Interviewer: How does a nanobody grip a sheet where greasy side chains lie among charged and polar ones? The target is a T9SS type A sorting domain-containing protein from Kaistella carnis.

Target sequence: MQITQSVLAVSDSQKSQVSVYPNPTSDFIKIQNVKELQNVRIFDMSGKIVNETSSSHIDVRNLSAGQYILNIYSGNEVISRKFIKK

Starting nanobody: QVQLVESGGGLVQAGGSLRLSCAASGFTFIILEMAWYRQAPGKEREWVAAISTRDGATRYADSVKGRFTISRDNAKNTVYLQMNSLKPEDTAVYYCNVFELSPDWELRHYWGQGTQVTVSA

Structure prediction before any mutation:
Amino acid sequence: MQITQSVLAVSDSQKSQVSVYPNPTSDFIKIQNVKELQNVRIFDMSGKIVNETSSSHIDVRNLSAGQYILNIYSGNEVISRKFIKK
Amino acid sequence: QVQLVESGGGLVQAGGSLRLSCAASGFTFIILEMAWYRQAPGKEREWVAAISTRDGATRYADSVKGRFTISRDNAKNTVYLQMNSLKPEDTAVYYCNVFELSPDWELRHYWGQGTQVTVSA
Repeated sequence: MQITQSVLAVSDSQKSQVSVYPNPTSDFIKIQNVKELQNVRIFDMSGKIVNETSSSHIDVRNLSAGQYILNIYSGNEVISRKFIKK
Repeated sequence: QVQLVESGGGLVQAGGSLRLSCAASGFTFIILEMAWYRQAPGKEREWVAAISTRDGATRYADSVKGRFTISRDNAKNTVYLQMNSLKPEDTAVYYCNVFELSPDWELRHYWGQGTQVTVSA
């Protein structure tokens, strides 16, 4: 029972060098310092996927202003970041 | 308190099938995605499959496409991995991962303790 407790923090792979810019953004975001990028999902605050791509350069012009969550699938890990669309 | 309980692992011959499950409970806000990872002895952990909770969108690693299927229970918070046409290289500890957006806007990943899958030649 106590063995099943998985209260876990965000991974600190590569000392959190993966970054998303510009933030805030109006037109695009770029993912920097990621190896073997396999996929990217962008979620809105309700949990809906609003974009999915295998590119590190992502056009976000069609997103409404607000906060978004980015999941980056990179080889052996998933890295999560937040960004603001203006 | 967050809990993840994996089950369904075991020993199977090559070409066989297994179905893994992961029951998740204790989450306080929005689960965005549930996923499976695996780690073979002496290797780094690798992503296997993911499913978004709201849209049910699935994604697979190239090494398992066409053989593995991730799915989610309609009652929510339970994720499955149907593994068909298993190969010895699929031998690993399989881990459940849950991605939550917490009420304080923190992005959190939770990991289960894993279930062993062994595929014999």

Designer: It has to cover hydrophobic surface while finding partners for the polar groups it buries. All structures and binding effects here are computational predictions, not experimental measurements. Numbering is sequential along each chain, not by an antibody scheme.

Interviewer: What does E33L+R54N+R108D do to the starting design?

Designer: Predicted binding is sharply reduced, and no reliable pose emerges. Originally, CDR1's Glu33 forms a salt bridge with target Arg41 and hydrogen-bonds to Asn71 and Tyr73, which leucine cannot do. CDR2's Arg54 hydrogen-bonds to target Ser46, while CDR3's Arg108 has no stable partner. Losing Glu33 may matter most, but it isn't isolated.

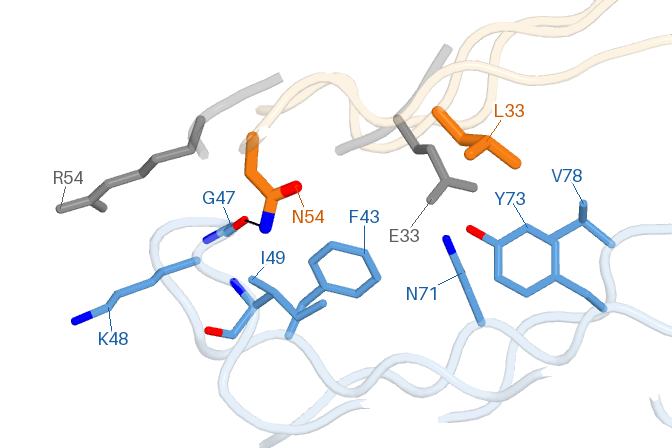
R54N and E33L near target Gly47, Lys48, Asn71 and Tyr73, with old side chains gray, new ones orange and target residues blue. Only one of the repeated predictions is pictured each time, with dashes for its possible hydrogen bonds; the text follows the consensus of the predictions, so the two can differ.

Interviewer: And L32R+S52R+L101M?

Designer: This reduces predicted binding and leaves the pose uncertain. In the starting design, Leu32 rests on target Phe43 and Ile69, Ser52 on Ile49, and Leu101 on Met45 and Ile69. Bulky, charged arginines plausibly suit those hydrophobic surfaces poorly.

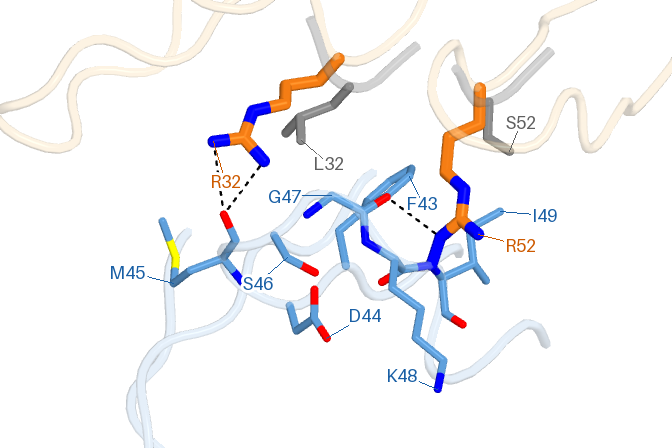
S52R and L32R near target Phe43, Gly47 and Ile49.

Interviewer: What about L32I+I51S+R54M?

Designer: Predicted binding is again reduced, without a trustworthy pose. Isoleucine reshapes the side chain facing target Phe43, methionine cannot reproduce Arg54's hydrogen bonding, and the original Ile51 only grazes target Arg41. Their effects can't be separated.

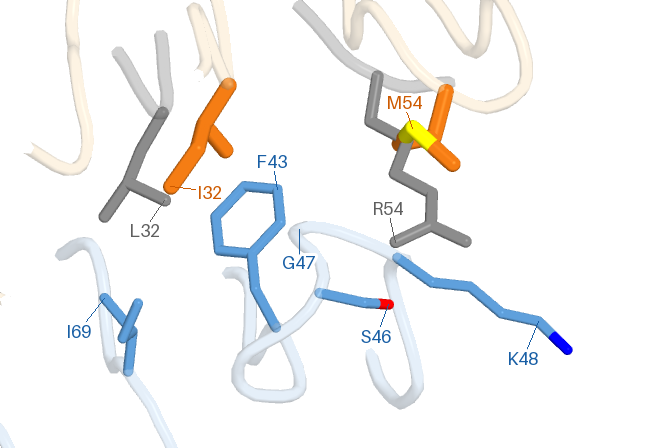
R54M and L32I near target Phe43, Ser46 and Ile69.

Interviewer: How does D55E+A57L+F99L fare?

Designer: Predicted binding is improved, making this the incumbent. In CDR2, Glu55 keeps the hydrogen bond to target Ile49's backbone and adds packing against Lys48 and Ile49. Leu57 retains its backbone bond to target Arg41 and also reaches Ile49. CDR3's Leu99 loses most of phenylalanine's contact with target Ile69, Asn71 and Ser80. Better coverage of Ile49 may outweigh that loss.

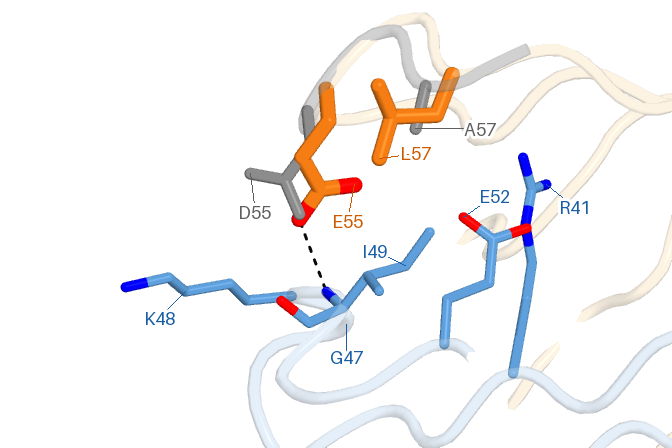
D55E and A57L beside target Arg41, Lys48 and Ile49.

Interviewer: What happens with L32V?

Designer: It reduces predicted binding. Leu32 spans target Phe43, Gly47 and Ile69, whereas valine reaches only Phe43. Length seems to matter alongside hydrophobicity.

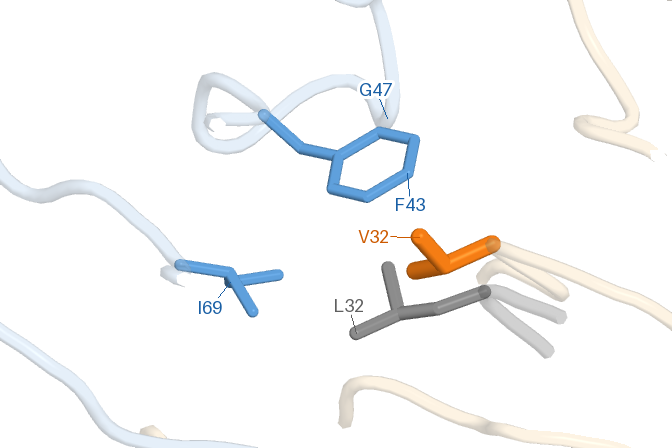
L32V beside target Phe43, Gly47 and Ile69.

Interviewer: And F29G+I30V+I31V in CDR1?

Designer: Predicted binding is essentially unchanged, so the incumbent stays. Positions 29 and 31 make no lasting contact before or after, and either residue at 30 just brushes target Met45, Ser46 and Gly47.

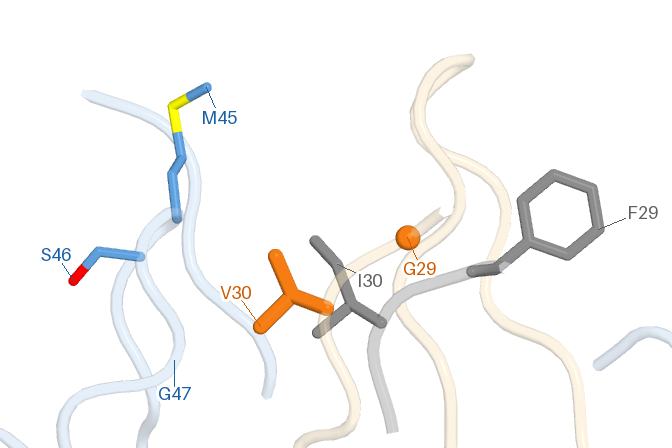
I30V and F29G near target Met45, Ser46 and Gly47.

Interviewer: What does E33K do?

Designer: Predicted binding is greatly reduced, and no dependable pose remains. Glu33 pairs with target Arg41 and hydrogen-bonds to Asn71 and Tyr73. Lysine would bring positive charge to that arginine. Since the earlier leucine variant also suffers, the acidic group itself probably matters.

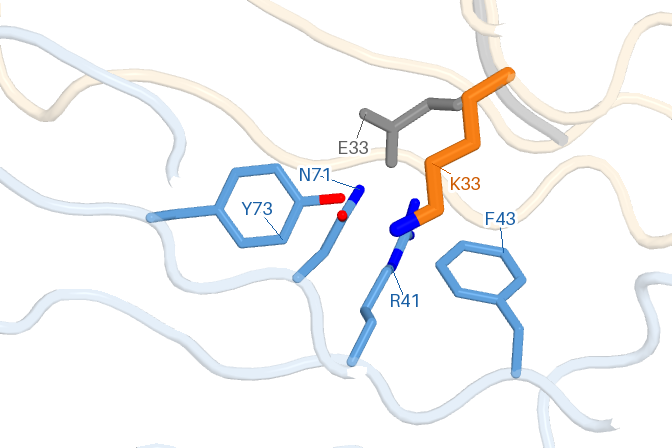
E33K laid onto the earlier design's pose, near target Arg41, Asn71 and Tyr73.

Interviewer: How about R54V?

Designer: The result is reduced predicted binding. Valine still lies against target Gly47 and Lys48 but loses arginine's hydrogen bond to Ser46. Packing alone appears insufficient at this loop.

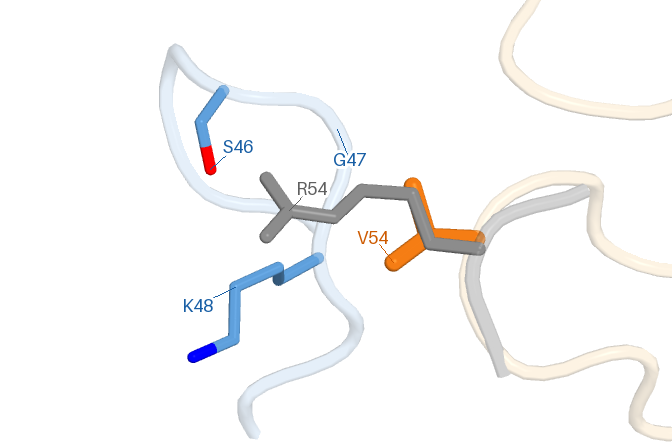
R54V beside target Ser46, Gly47 and Lys48.

Interviewer: And T53A in CDR2?

Designer: Predicted binding is greatly improved, and this becomes the incumbent. Neither threonine nor alanine steadily touches the target, and the binder even loses packing from Glu55 to target Lys48 and from Tyr110 to Leu8. Contacts don't explain the gain; an effect on loop shape is only a guess.

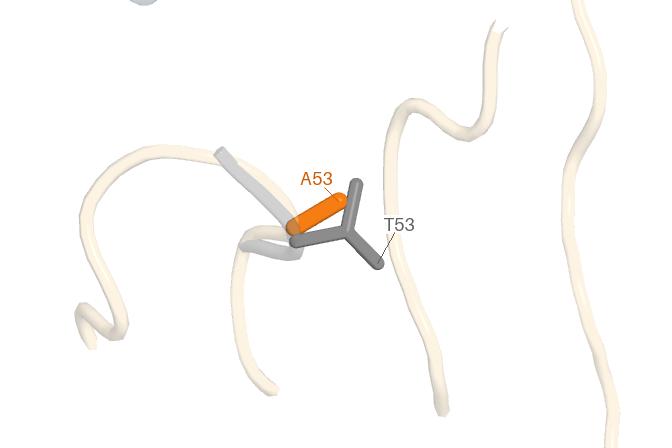
T53A, with no target residue close enough to draw.

Interviewer: What comes of L107W in CDR3?

Designer: Predicted binding is reduced by a wide margin. Tryptophan keeps leucine's contacts with target Ile69 and Ser80 and adds Arg81 and Lys82, while binder Glu106 gains a salt bridge to Lys82. However, binder Trp105 leaves Ile69. The large ring may disturb the loop's fit, and extra contacts are no guarantee.

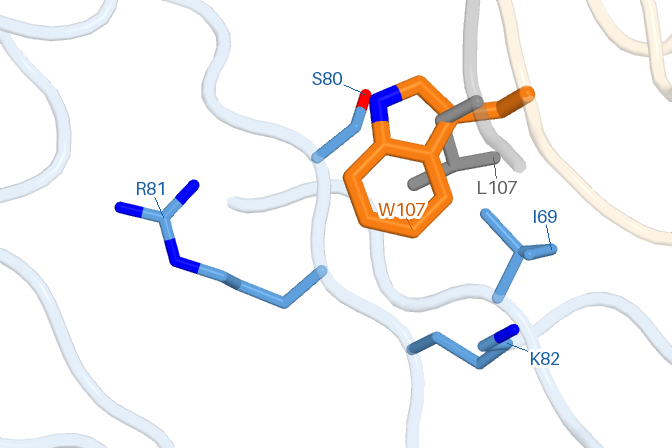
L107W, with the old binder laid onto the new pose, near target Ile69, Ser80, Arg81 and Lys82.

Interviewer: What about R59L+L101M+W105R?

Designer: This improves predicted binding and takes over as incumbent. CDR2's Leu59 keeps packing against target Asn39, Arg41 and Tyr73 but gives up the salt bridge to Glu52. Met101 covers target Met45 and Ile69 as leucine does. Arg105 holds Met45 and the backbone bond to Lys82, losing Gln67 and Ile69. Binder Glu33 also loses its bond to Asn71. The contacts offer no clear explanation, though removing positive charge beside target Arg41 might help.

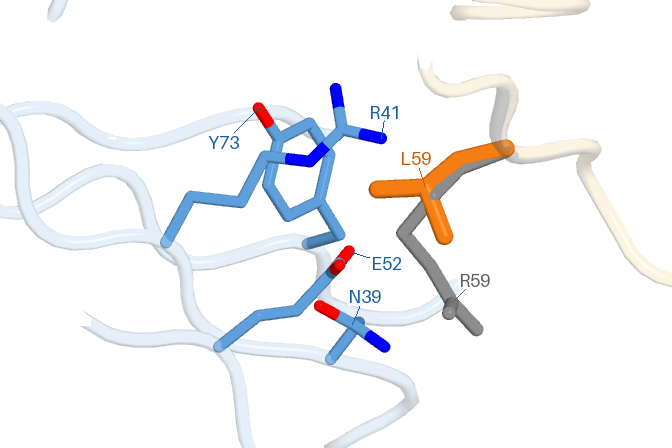
R59L, with the old binder laid onto the new pose, near target Asn39, Arg41, Glu52 and Tyr73.

Interviewer: And L59Y?

Designer: Predicted binding is heavily reduced. Tyrosine gains packing and a backbone hydrogen bond at target Gln38 and keeps Asn39 and Tyr73, but no longer lies against Arg41. The rigid ring may fit this space less well than leucine.

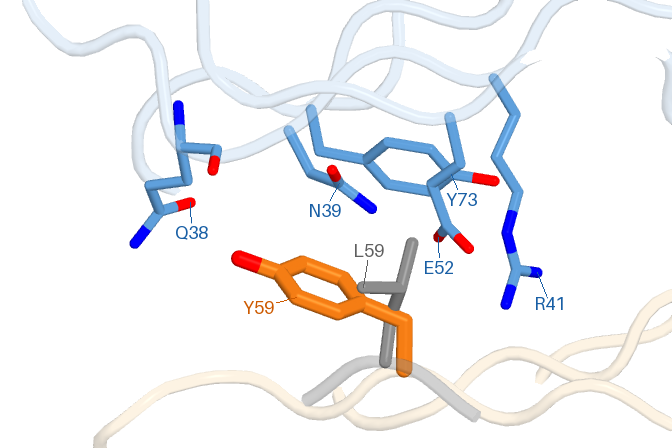
L59Y near target Gln38, Asn39, Arg41 and Tyr73.

Interviewer: How does M101L+R105W+H109Y compare?

Designer: It leaves predicted binding about unchanged, and the incumbent stands. Leu101 matches methionine's contacts, Trp105 adds packing on target Gln67, Tyr68, Ile69 and Lys82, and Tyr109 hydrogen-bonds to Ser80 where histidine only skims Ser6. Restoring the original residues at 101 and 105 costs nothing apparent, hinting that R59L drives the earlier gain.

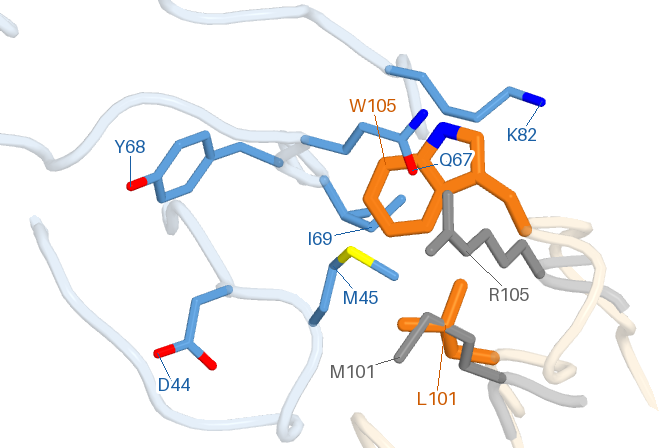
R105W and M101L near target Met45, Gln67, Ile69 and Lys82.

Interviewer: What of R54V+L59R+R105W?

Designer: Predicted binding is reduced. Arg59 regains the salt bridge to target Glu52 and Trp105 spreads onto Gln67 and Ile69, but Val54 loses the hydrogen bonds to Ser46. R54V is unfavorable by itself, so Arg59 can't be singled out.

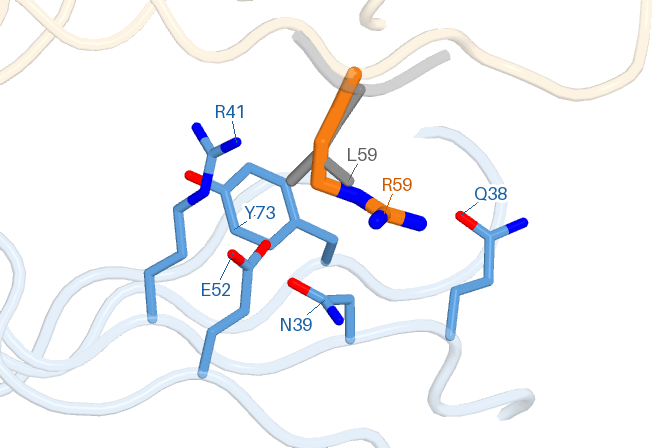
L59R near target Asn39, Arg41, Glu52 and Tyr73.

Interviewer: And R105W alone?

Designer: Predicted binding is effectively unchanged, so Arg105 stays. Here both residues lie against target Met45 and bond to Lys82 through their backbone, which may explain why such different side chains are interchangeable.

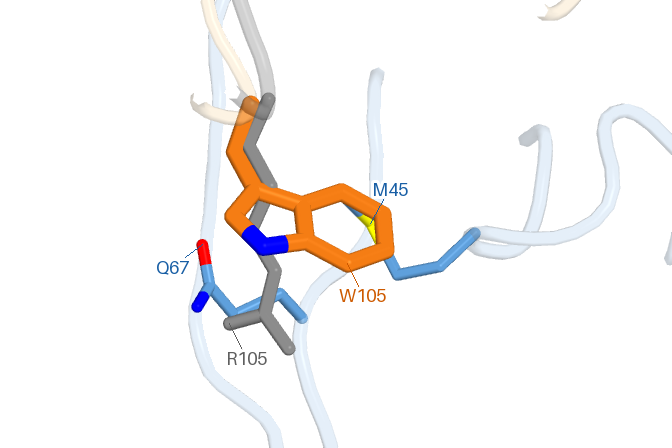
R105W near target Met45 and Gln67.

Interviewer: What does T58R+L59Y+Y110F do?

Designer: Predicted binding is strongly reduced. Tyr59 again trades target Arg41 for Gln38. Either residue at 58 scarcely meets Arg41, and neither at 110 has a steady partner. L59Y alone causes a large loss, making it the likely cause.

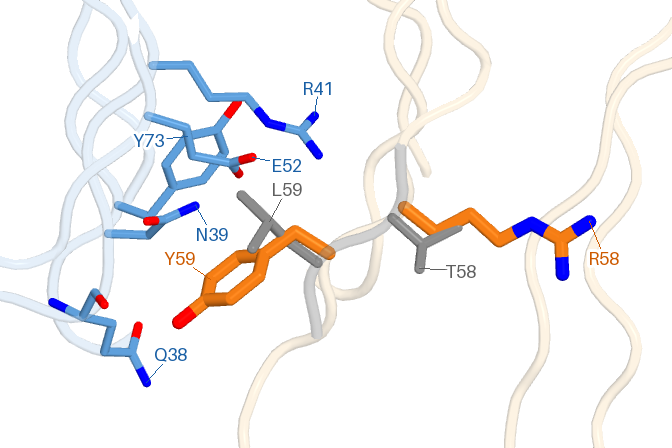
L59Y and T58R near target Gln38, Asn39, Arg41 and Tyr73.

Interviewer: Which design comes out best overall?

Designer: The incumbent carrying T53A+D55E+A57L+R59L+F99L+L101M+W105R. Its predicted binding is greatly improved over the start, with a confidently modelled interface.

Final nanobody: QVQLVESGGGLVQAGGSLRLSCAASGFTFIILEMAWYRQAPGKEREWVAAISAREGLTLYADSVKGRFTISRDNAKNTVYLQMNSLKPEDTAVYYCNVLEMSPDRELRHYWGQGTQVTVSA

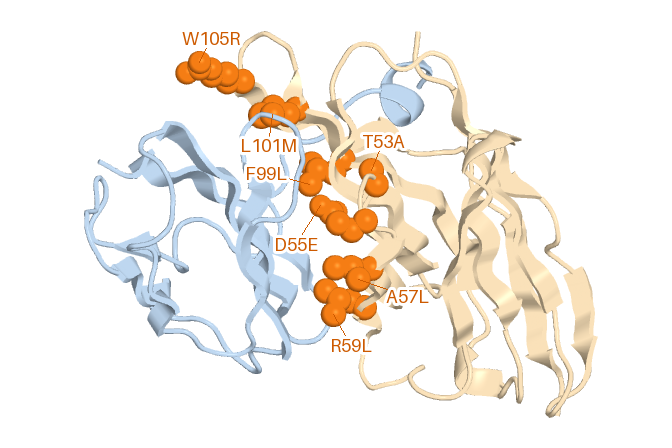
The final complex, with the target pale blue, the binder pale orange and side chains that differ from the start as orange spheres.

Interviewer: What does this target want from a binder?

Designer: The predictions favor acidic Glu33 facing target Arg41 and Tyr73, and Arg54 hydrogen-bonding to target Ser46. The target's hydrophobic patch of Phe43, Met45 and Ile69 suits leucine at binder positions 32 and 107, and leucine or methionine at 101. In CDR2 they favor alanine at 53, leucine at 59 against target Arg41 and Tyr73, and Glu55 with Leu57, though that pair is only seen alongside Leu99. Position 105 accepts arginine or tryptophan, and 29 to 31 tolerate trimming. The predictions argue against losing the acid at 33, shortening 32 or 54, and placing tyrosine at 59 or tryptophan at 107, even when those rings add contacts.